# Nanobody mutations against a bacterial MmcQ-like protein

The target is a bacterial MmcQ-like protein: MTKRQLINYCLEHYDCILDYPFDEVTAVMKLTANQKMFALIAERNESVYINLKCNPDEALILRDQFGCITEGYHMNKKHWNTVIQDGDVPFELVQTMMDNSYDLVKPKMKK

The starting nanobody, numbered sequentially rather than by an antibody scheme: EVQLVESGGGLVQAGGSLRLSCVASGITISGDMLAWYRQPPGNERDWVATIEEEDPDYADSVKGRFTVSRDNAKNTLYLQMNSLEPEDTATYYCWDWDNSIWGQGTLVTVSS

This is the structural model for those sequences.
């Protein structure tokens, strides 16, 4: 998927806004409820990538199973994955990871 | 009135140490994903370190020399910089991912 397609998908399926708070090209999807980032969408080396929050144990499993999933690029590598949009990643997996990231970031009961 | 203010920069000789502080006001930064970036003279802003919860992460160029931490009671983010090199010369900025706010920057100059 392209950067625009990922942005549009997020805007259609989550209660979120698009922002560019860091620079002019790095798209940040923020929850409307708390303004917290759940997805970062950008380009590197002519490829689109999306950074998504993930439970640390699940993140390691995903990176082991999928070559397009790596530790978070310029994000906390324990809590964030990078998914490279190289055409081999199933979109259903990306959808699941976006859902999980959104759920991790949205307001909920504290420990 | 919401702001992040860095301090602790200055001139230091190679091999020296500095501790940077980033104090937040008008917001509470406990629980936020916070980061340090630096901008060398005439260059783009580079990632240095991130802290999320109690989990720090570092750029390869500073790993083992720099330590990021926070003190939630003081609403403050820290960067302990040891074994400083001339290549560490930059304006250092704190960044709050959760509130999307930059600090004003503090200059660190490392002389050889």
């Amino acid at each position: 998927m392209t950067k625009r397609q990922l942005i549009n998908y997020c805007l259609e399926h989550y209660d979120c806004i698009l922002d560019y708070p860091f620079d002019e090209v790095t798209a940040v999807m923020k929850l409307t409820a708390n303004q917290k980032m759940f997805a970062l969408i950008a380009e590197r080396n002519e490829s689109v990538y999306i950074n998504l929050k993930c439970n640390p144990d699940e993140a390691l499993i995903l990176r082991d199973q999928f070559g397009c999933i790596t530790e978070g690029y310029h994000m906390n590598k324990k809590h964030w994955n990078t998914v490279i949009q190289d055409g081999d990643v199933p979109f259903e997996l990306v959808q699941t990871m976006m859902d999980n990231s959104y759920d991790l970031v949205k307001p909920k009961m504290k420990k | 009135e919401v702001q992040l203010v860095e301090s602790g920069g200055g001139l230091v000789q190679a091999g020296g140490s500095l501790r940077l502080s980033c104090v937040a006001s008008g917001i509470t930064i406990s629980g936020d994903m916070l980061a340090w970036y630096r901008q060398p003279p005439g260059n783009e802003r580079d990632w240095v370190a991130t802290i999320e919860e109690e989990d720090p992460d570092y750029a390869d160029s500073v790993k083992g020399r720099f330590t990021v931490s926070r003190d939630n009671a003081k609403n403050t983010l820290y960067l302990q910089m040891n074994s400083l090199e001339p290549e560490d010369t930059a304006t250092y900025y704190c960044w709050d991912w959760d509130n999307s706010i930059w600090g004003q920057g503090t200059l660190v100059t490392v002389s050889s």

All structures and binding changes here are predicted and scored by computer, not measured at the bench.

## Polar side chains across the CDRs

The first trial is S100R in CDR3, where Ser100 rests against the target's Pro21 and hydrogen bonds to its Lys30. Predicted affinity is far lower, so the starting sequence remains the working design. The mutant has no reliable modelled pose, but a long, positive side chain beside a lysine plausibly brings both crowding and repulsion.

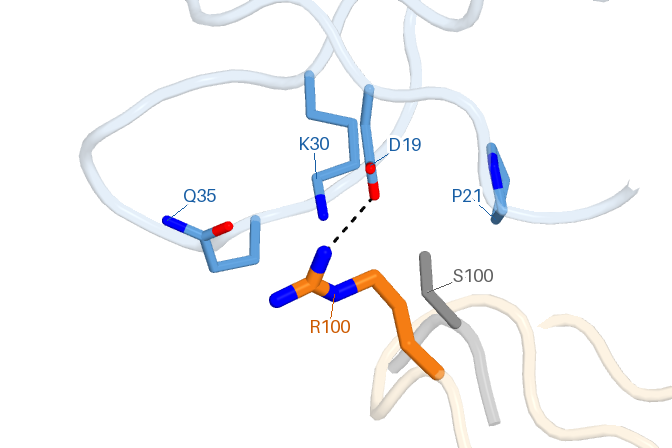
S100R, with the old side chain in gray, the new one in orange, and target residues Asp19, Pro21, Lys30 and Gln35 in blue. These views use one predicted model apiece and draw its polar contacts as dashes; the discussion ignores those that don't recur across predictions.

D57Y replaces a CDR2 aspartate that lies against target Asn76 and Lys77, forming both a salt bridge with the lysine and a hydrogen bond to its backbone. The mutant is a much poorer predicted binder and cannot be placed with confidence. Tyrosine is bulky and uncharged, so losing the pairing with Lys77 is a likely cause.

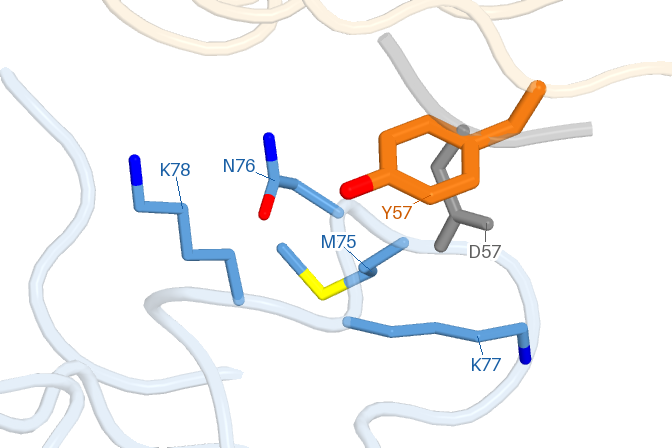
D57Y beside target residues Met75, Asn76, Lys77 and Lys78.

In CDR1, D32R reverses the charge of a residue that forms a salt bridge with target Lys36. Predicted affinity is about the same, and Asp32 stays. Arg32 finds no steady partner. Elsewhere, the binder's Tyr58 gains a backbone hydrogen bond to target Lys77, while binder Thr50 loses touch with target Asn76 and binder Asp98 loses its own salt bridge to Lys36. Charge pairing with that lysine appears to matter little.

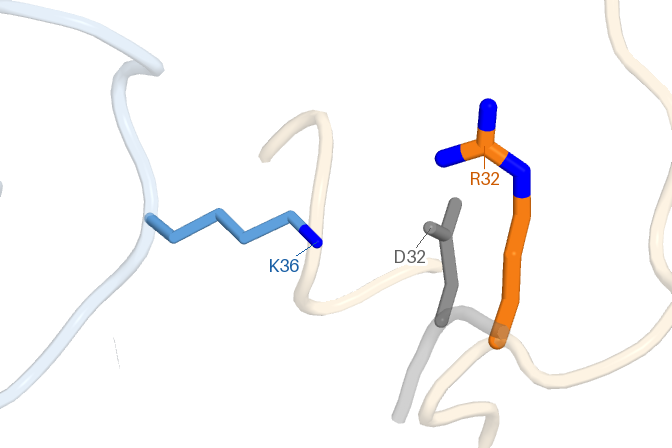
D32R near target Lys36.

E52I changes a CDR2 glutamate with several target partners: a salt bridge to Lys53, a hydrogen bond to Trp80, and packing against Asn76 and His79. The result is inferior by the score. Ile52 keeps only the Asn76 contact, and the binder's Asp55 stops packing against target Lys78. This suggests that the site prefers a polar or acidic group to plain hydrocarbon.

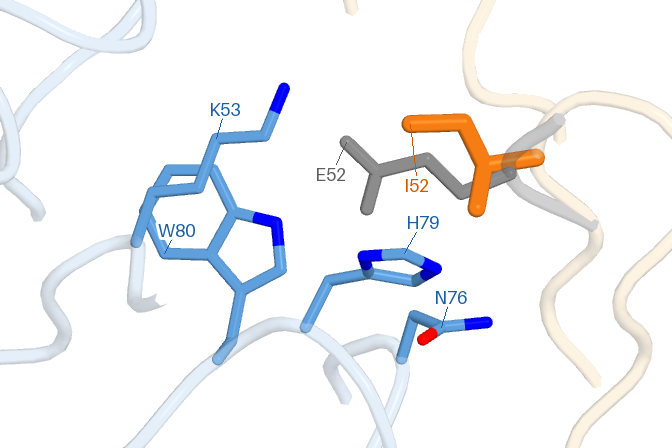
E52I among target residues Lys53, Asn76, His79 and Trp80.

D32W puts a large aromatic in place of the aspartate paired with target Lys36. The score hardly moves, and the working design is unchanged. Trp32 only grazes the lysine. With two such different replacements tolerated, position 32 looks peripheral.

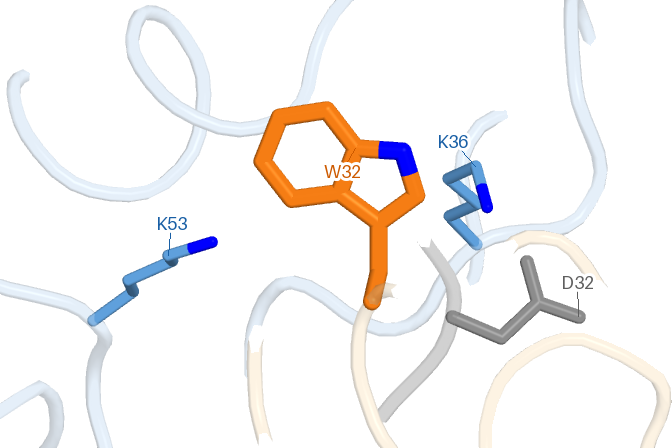
D32W with target residues Lys36 and Lys53.

## CDR3 and the target surface around Met37

W97V shrinks a CDR3 tryptophan that contacts the target's Phe22, Met37, Leu40 and Met75. This variant is expected to be a weaker binder. No dependable pose emerges, but valine is probably too short to span the hydrophobic patch that the indole ring covers.

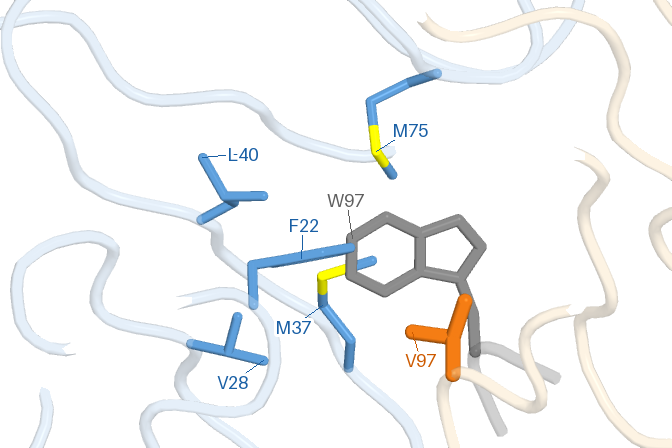
W97V amid target residues Phe22, Val28, Met37, Leu40 and Met75.

S100L returns to the serine that touches target Pro21 and hydrogen bonds to Lys30. Predicted affinity is higher, and this becomes the working design. Leu100 gives up the hydrogen bond and packs against the target's Pro21, Val28, Lys30 and Met37. CDR2 contacts shift too. Binder Thr50 trades target Asn76 for Met75 and a hydrogen bond to the His74 backbone, while binder Glu52 loses target Lys53 and His79. The likely benefit is that leucine extends the nonpolar contact without the charge that arginine brings.

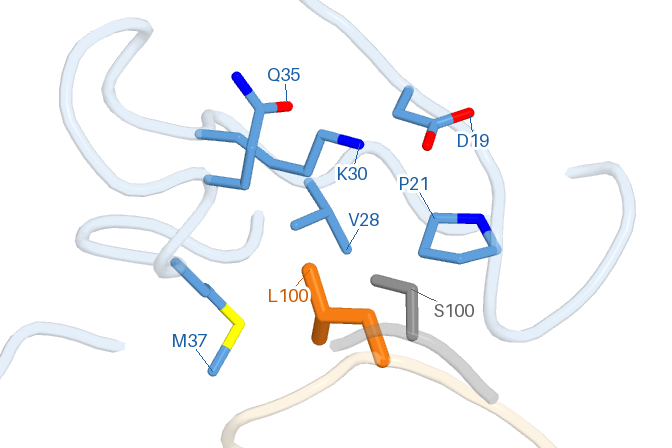
S100L with target residues including Pro21, Val28, Lys30 and Met37.

D98Q removes the charge from a CDR3 aspartate that now only brushes target Lys36. It is a poorer predicted binder than the working design. Gln98 makes glancing contact with target Gln35 and Lys36, and binder Thr50 loses its packing against target Met75. These small changes do not clearly explain the drop.

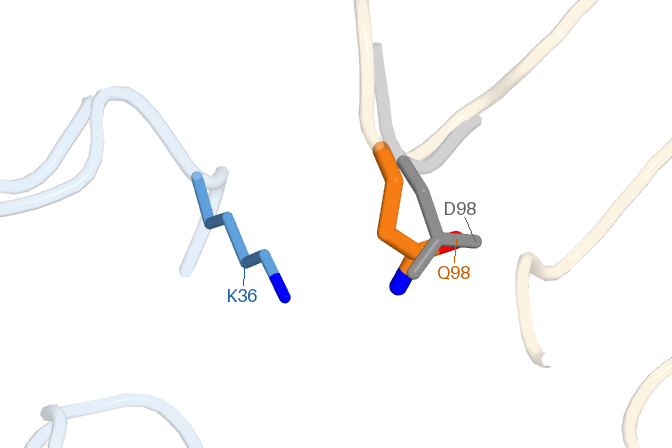
D98Q next to target Lys36.

W97F puts a smaller aromatic where tryptophan meets target Phe22, Met37, Leu40 and Met75. By the score it is far inferior. Phe97 keeps the other partners but no longer reaches Leu40. The binder's Leu100 also loses target Pro21, and its framework Trp102 loses a hydrogen bond to the backbone of target Phe22. Taken with valine, this suggests that the patch needs tryptophan's full size, which may also help seat neighboring binder residues.

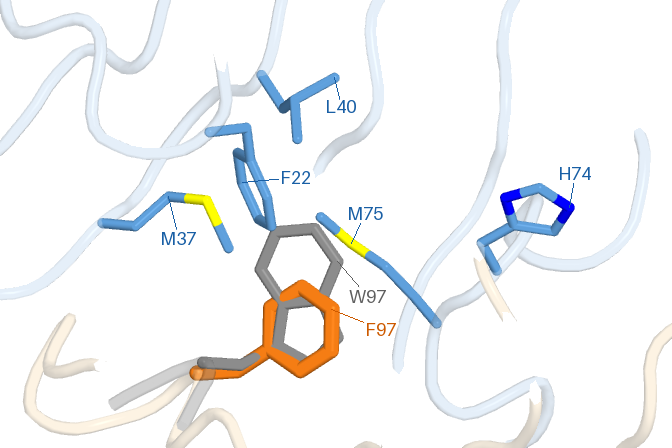
W97F facing target residues Phe22, Met37, Leu40, His74 and Met75.

D98H swaps the aspartate at the edge of target Lys36 for an imidazole ring. Predicted affinity is lower, so Asp98 stays. His98 actually packs against the lysine, so closer contact need not mean a better design. The aspartate's charge or its effect on loop shape may be what counts.

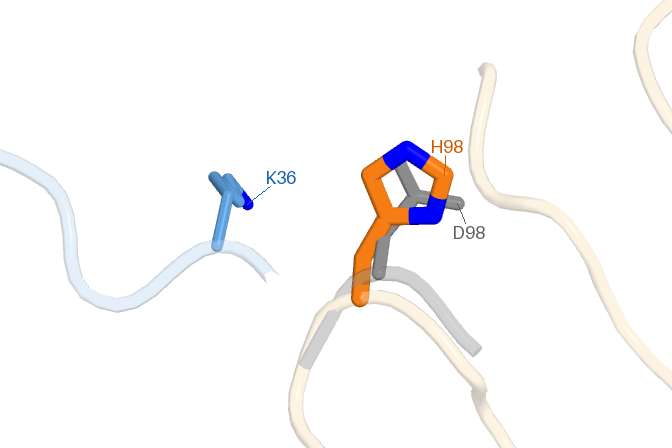
D98H alongside target Lys36.

## The target's His74 to Asn76 stretch

M33Y alters a CDR1 methionine nestled against target Met75, Asn76 and Trp80. A weaker binder is expected. Tyr33 touches His74, Met75 and Asn76 and hydrogen bonds to the Met75 backbone, but loses Trp80. Binder Thr50 also loses its hold on target His74 and Met75, and binder Asp57 its packing against target Lys77. The rigid ring seems to fit less well than flexible methionine, disturbing its neighbors as it makes new contacts.

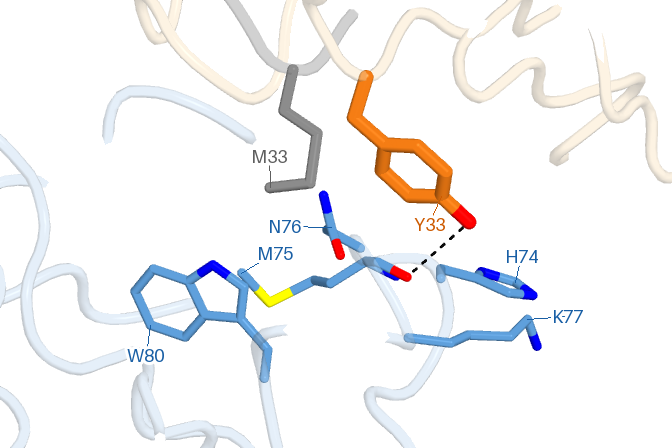
M33Y with target residues His74, Met75, Asn76, Lys77 and Trp80.

T50L replaces the CDR2 threonine that hydrogen bonds to the backbone of target His74 and leans on Met75. The mutant is superior by the score, making T50L+S100L the working design. Leu50 cannot form that hydrogen bond, but packs against target Met75 and Asn76. As at position 100, added nonpolar surface appears to outweigh a small side chain's polar bond.

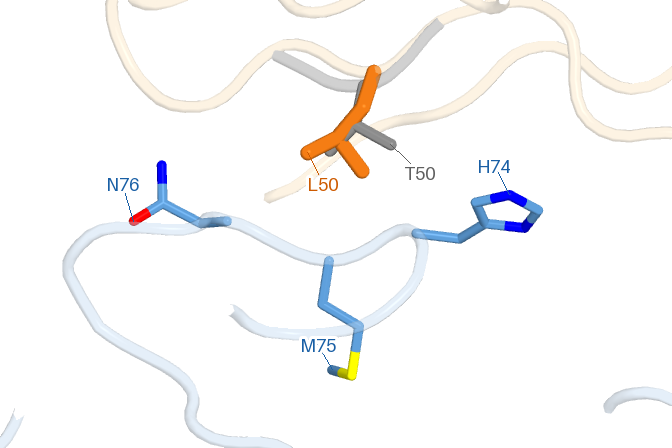
T50L beside target residues His74, Met75 and Asn76.

## Side chains and backbone of the binding loops

D98P introduces proline at the CDR3 position that skims target Lys36. Predicted affinity is much lower, and the complex has no trustworthy pose. Proline restricts the backbone and removes its amide hydrogen, which could distort the loop carrying the binder's Trp97 and Leu100. Every replacement tried here also removes a negative charge, so shape and charge cannot be cleanly separated.

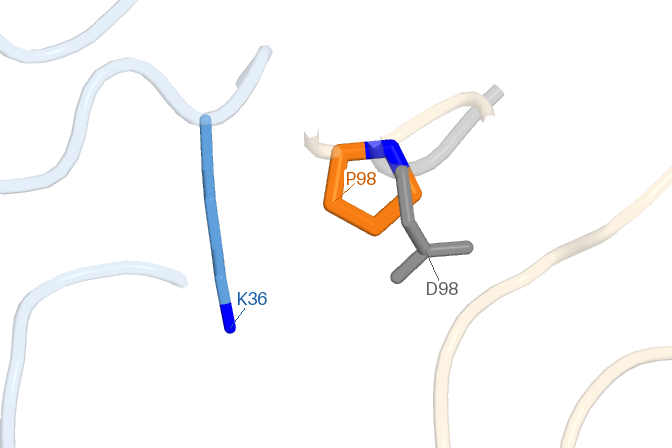
D98P near target Lys36.

M33Q offers a polar side chain of similar length where methionine contacts target Met75, Asn76 and Trp80. It makes a poorer predicted binder. Gln33 touches Asn76 and hydrogen bonds to its backbone but loses Met75 and Trp80, and binder Asp55 loses a hydrogen bond to that same asparagine. Both replacements at position 33 gain a hydrogen bond and lose Trp80, which points to methionine's nonpolar fit as the useful feature.

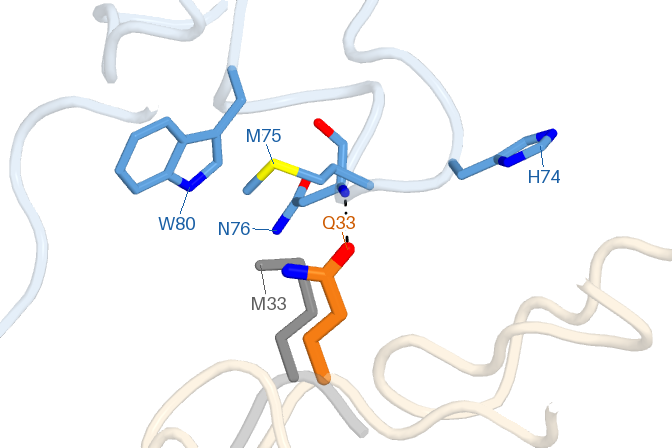
M33Q among target residues His74, Met75, Asn76 and Trp80.

W95V trims the CDR3 tryptophan that lies against target Pro21 and Phe22. The variant is expected to be a far weaker binder. Its placement is too uncertain to read contacts from, though valine presumably cannot replace the broad face that tryptophan presents to those rings.

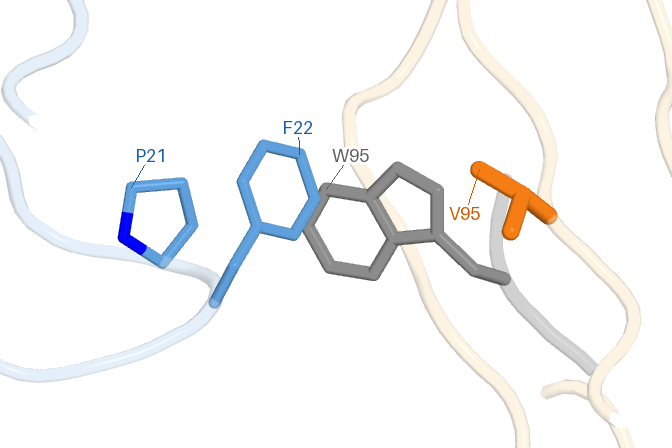
W95V with target residues Pro21 and Phe22.

E52D shortens the CDR2 glutamate, which in the working design touches and hydrogen bonds to target Asn76. Predicted affinity is essentially unchanged, and Glu52 is retained. Asp52 makes the same contacts, although binder Leu50 loses its packing against Asn76 and binder Asp55 its hydrogen bond to it. Set beside isoleucine, this suggests that polar, acidic character matters more here than length.

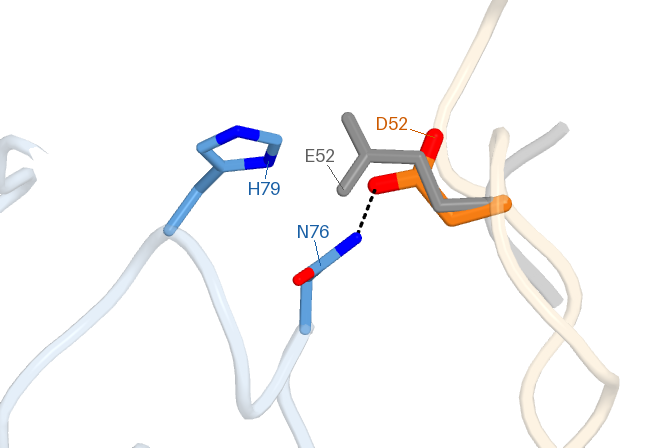
E52D next to target residues Asn76 and His79.

P56T changes a CDR2 proline that has no steady contact with the target. The mutant is a better predicted binder and becomes the working design. Thr56 has no steady contact either, but the binder's adjacent Asp55 gains a salt bridge with target Lys78. The effect is probably indirect, with a freer backbone letting the aspartate settle against the lysine.

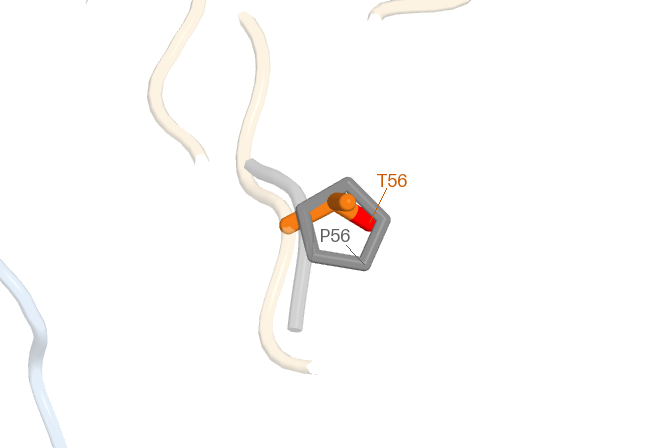
P56T, with no target residue close enough to be drawn.

## The interface as a whole

The best design is T50L+P56T+S100L, with far higher predicted affinity than the starting nanobody.

Its sequence: EVQLVESGGGLVQAGGSLRLSCVASGITISGDMLAWYRQPPGNERDWVALIEEEDTDYADSVKGRFTVSRDNAKNTLYLQMNSLEPEDTATYYCWDWDNLIWGQGTLVTVSS

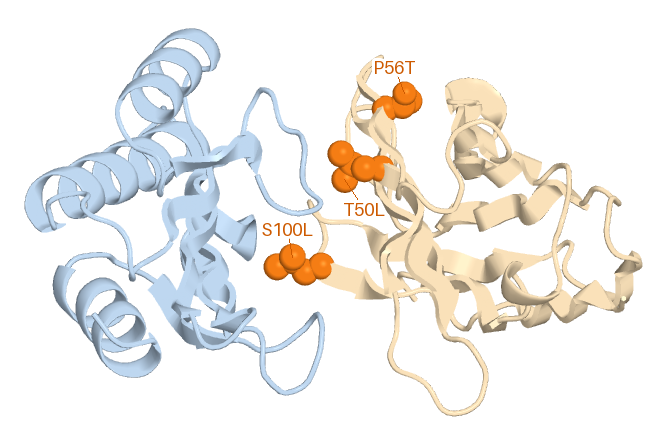
The final complex, with the target in pale blue, the binder in pale orange and the side chains of T50L+P56T+S100L as orange spheres.

The predictions favor large hydrophobic side chains over the target's Pro21, Phe22, Met37, Leu40 and Met75. The binder's Trp95 and Trp97 appear to carry this part of the interface, and leucine at 100 extends it. Framework Tyr37 and Trp102 also meet target Phe22, and framework Trp47 meets target His74, though no trial tests them.

Along the target's Met75 to Trp80 stretch, the favored binder has nonpolar Met33 and Leu50, plus acidic residues: glutamate or aspartate at 52 for target Asn76, Asp57 for target Lys77, and Asp55, itself never mutated, for target Lys78. Threonine is preferred to proline at binder position 56. Aspartate is the best residue tried at 98 despite its slight contact, whereas position 32 is tolerant.

The predictions argue against shrinking either CDR3 tryptophan, putting arginine at 100 or proline at 98, and exchanging the acids at 52 or 57 for hydrophobic or aromatic residues. At positions 33, 50 and 100, they favor well-fitting nonpolar packing over an extra hydrogen bond.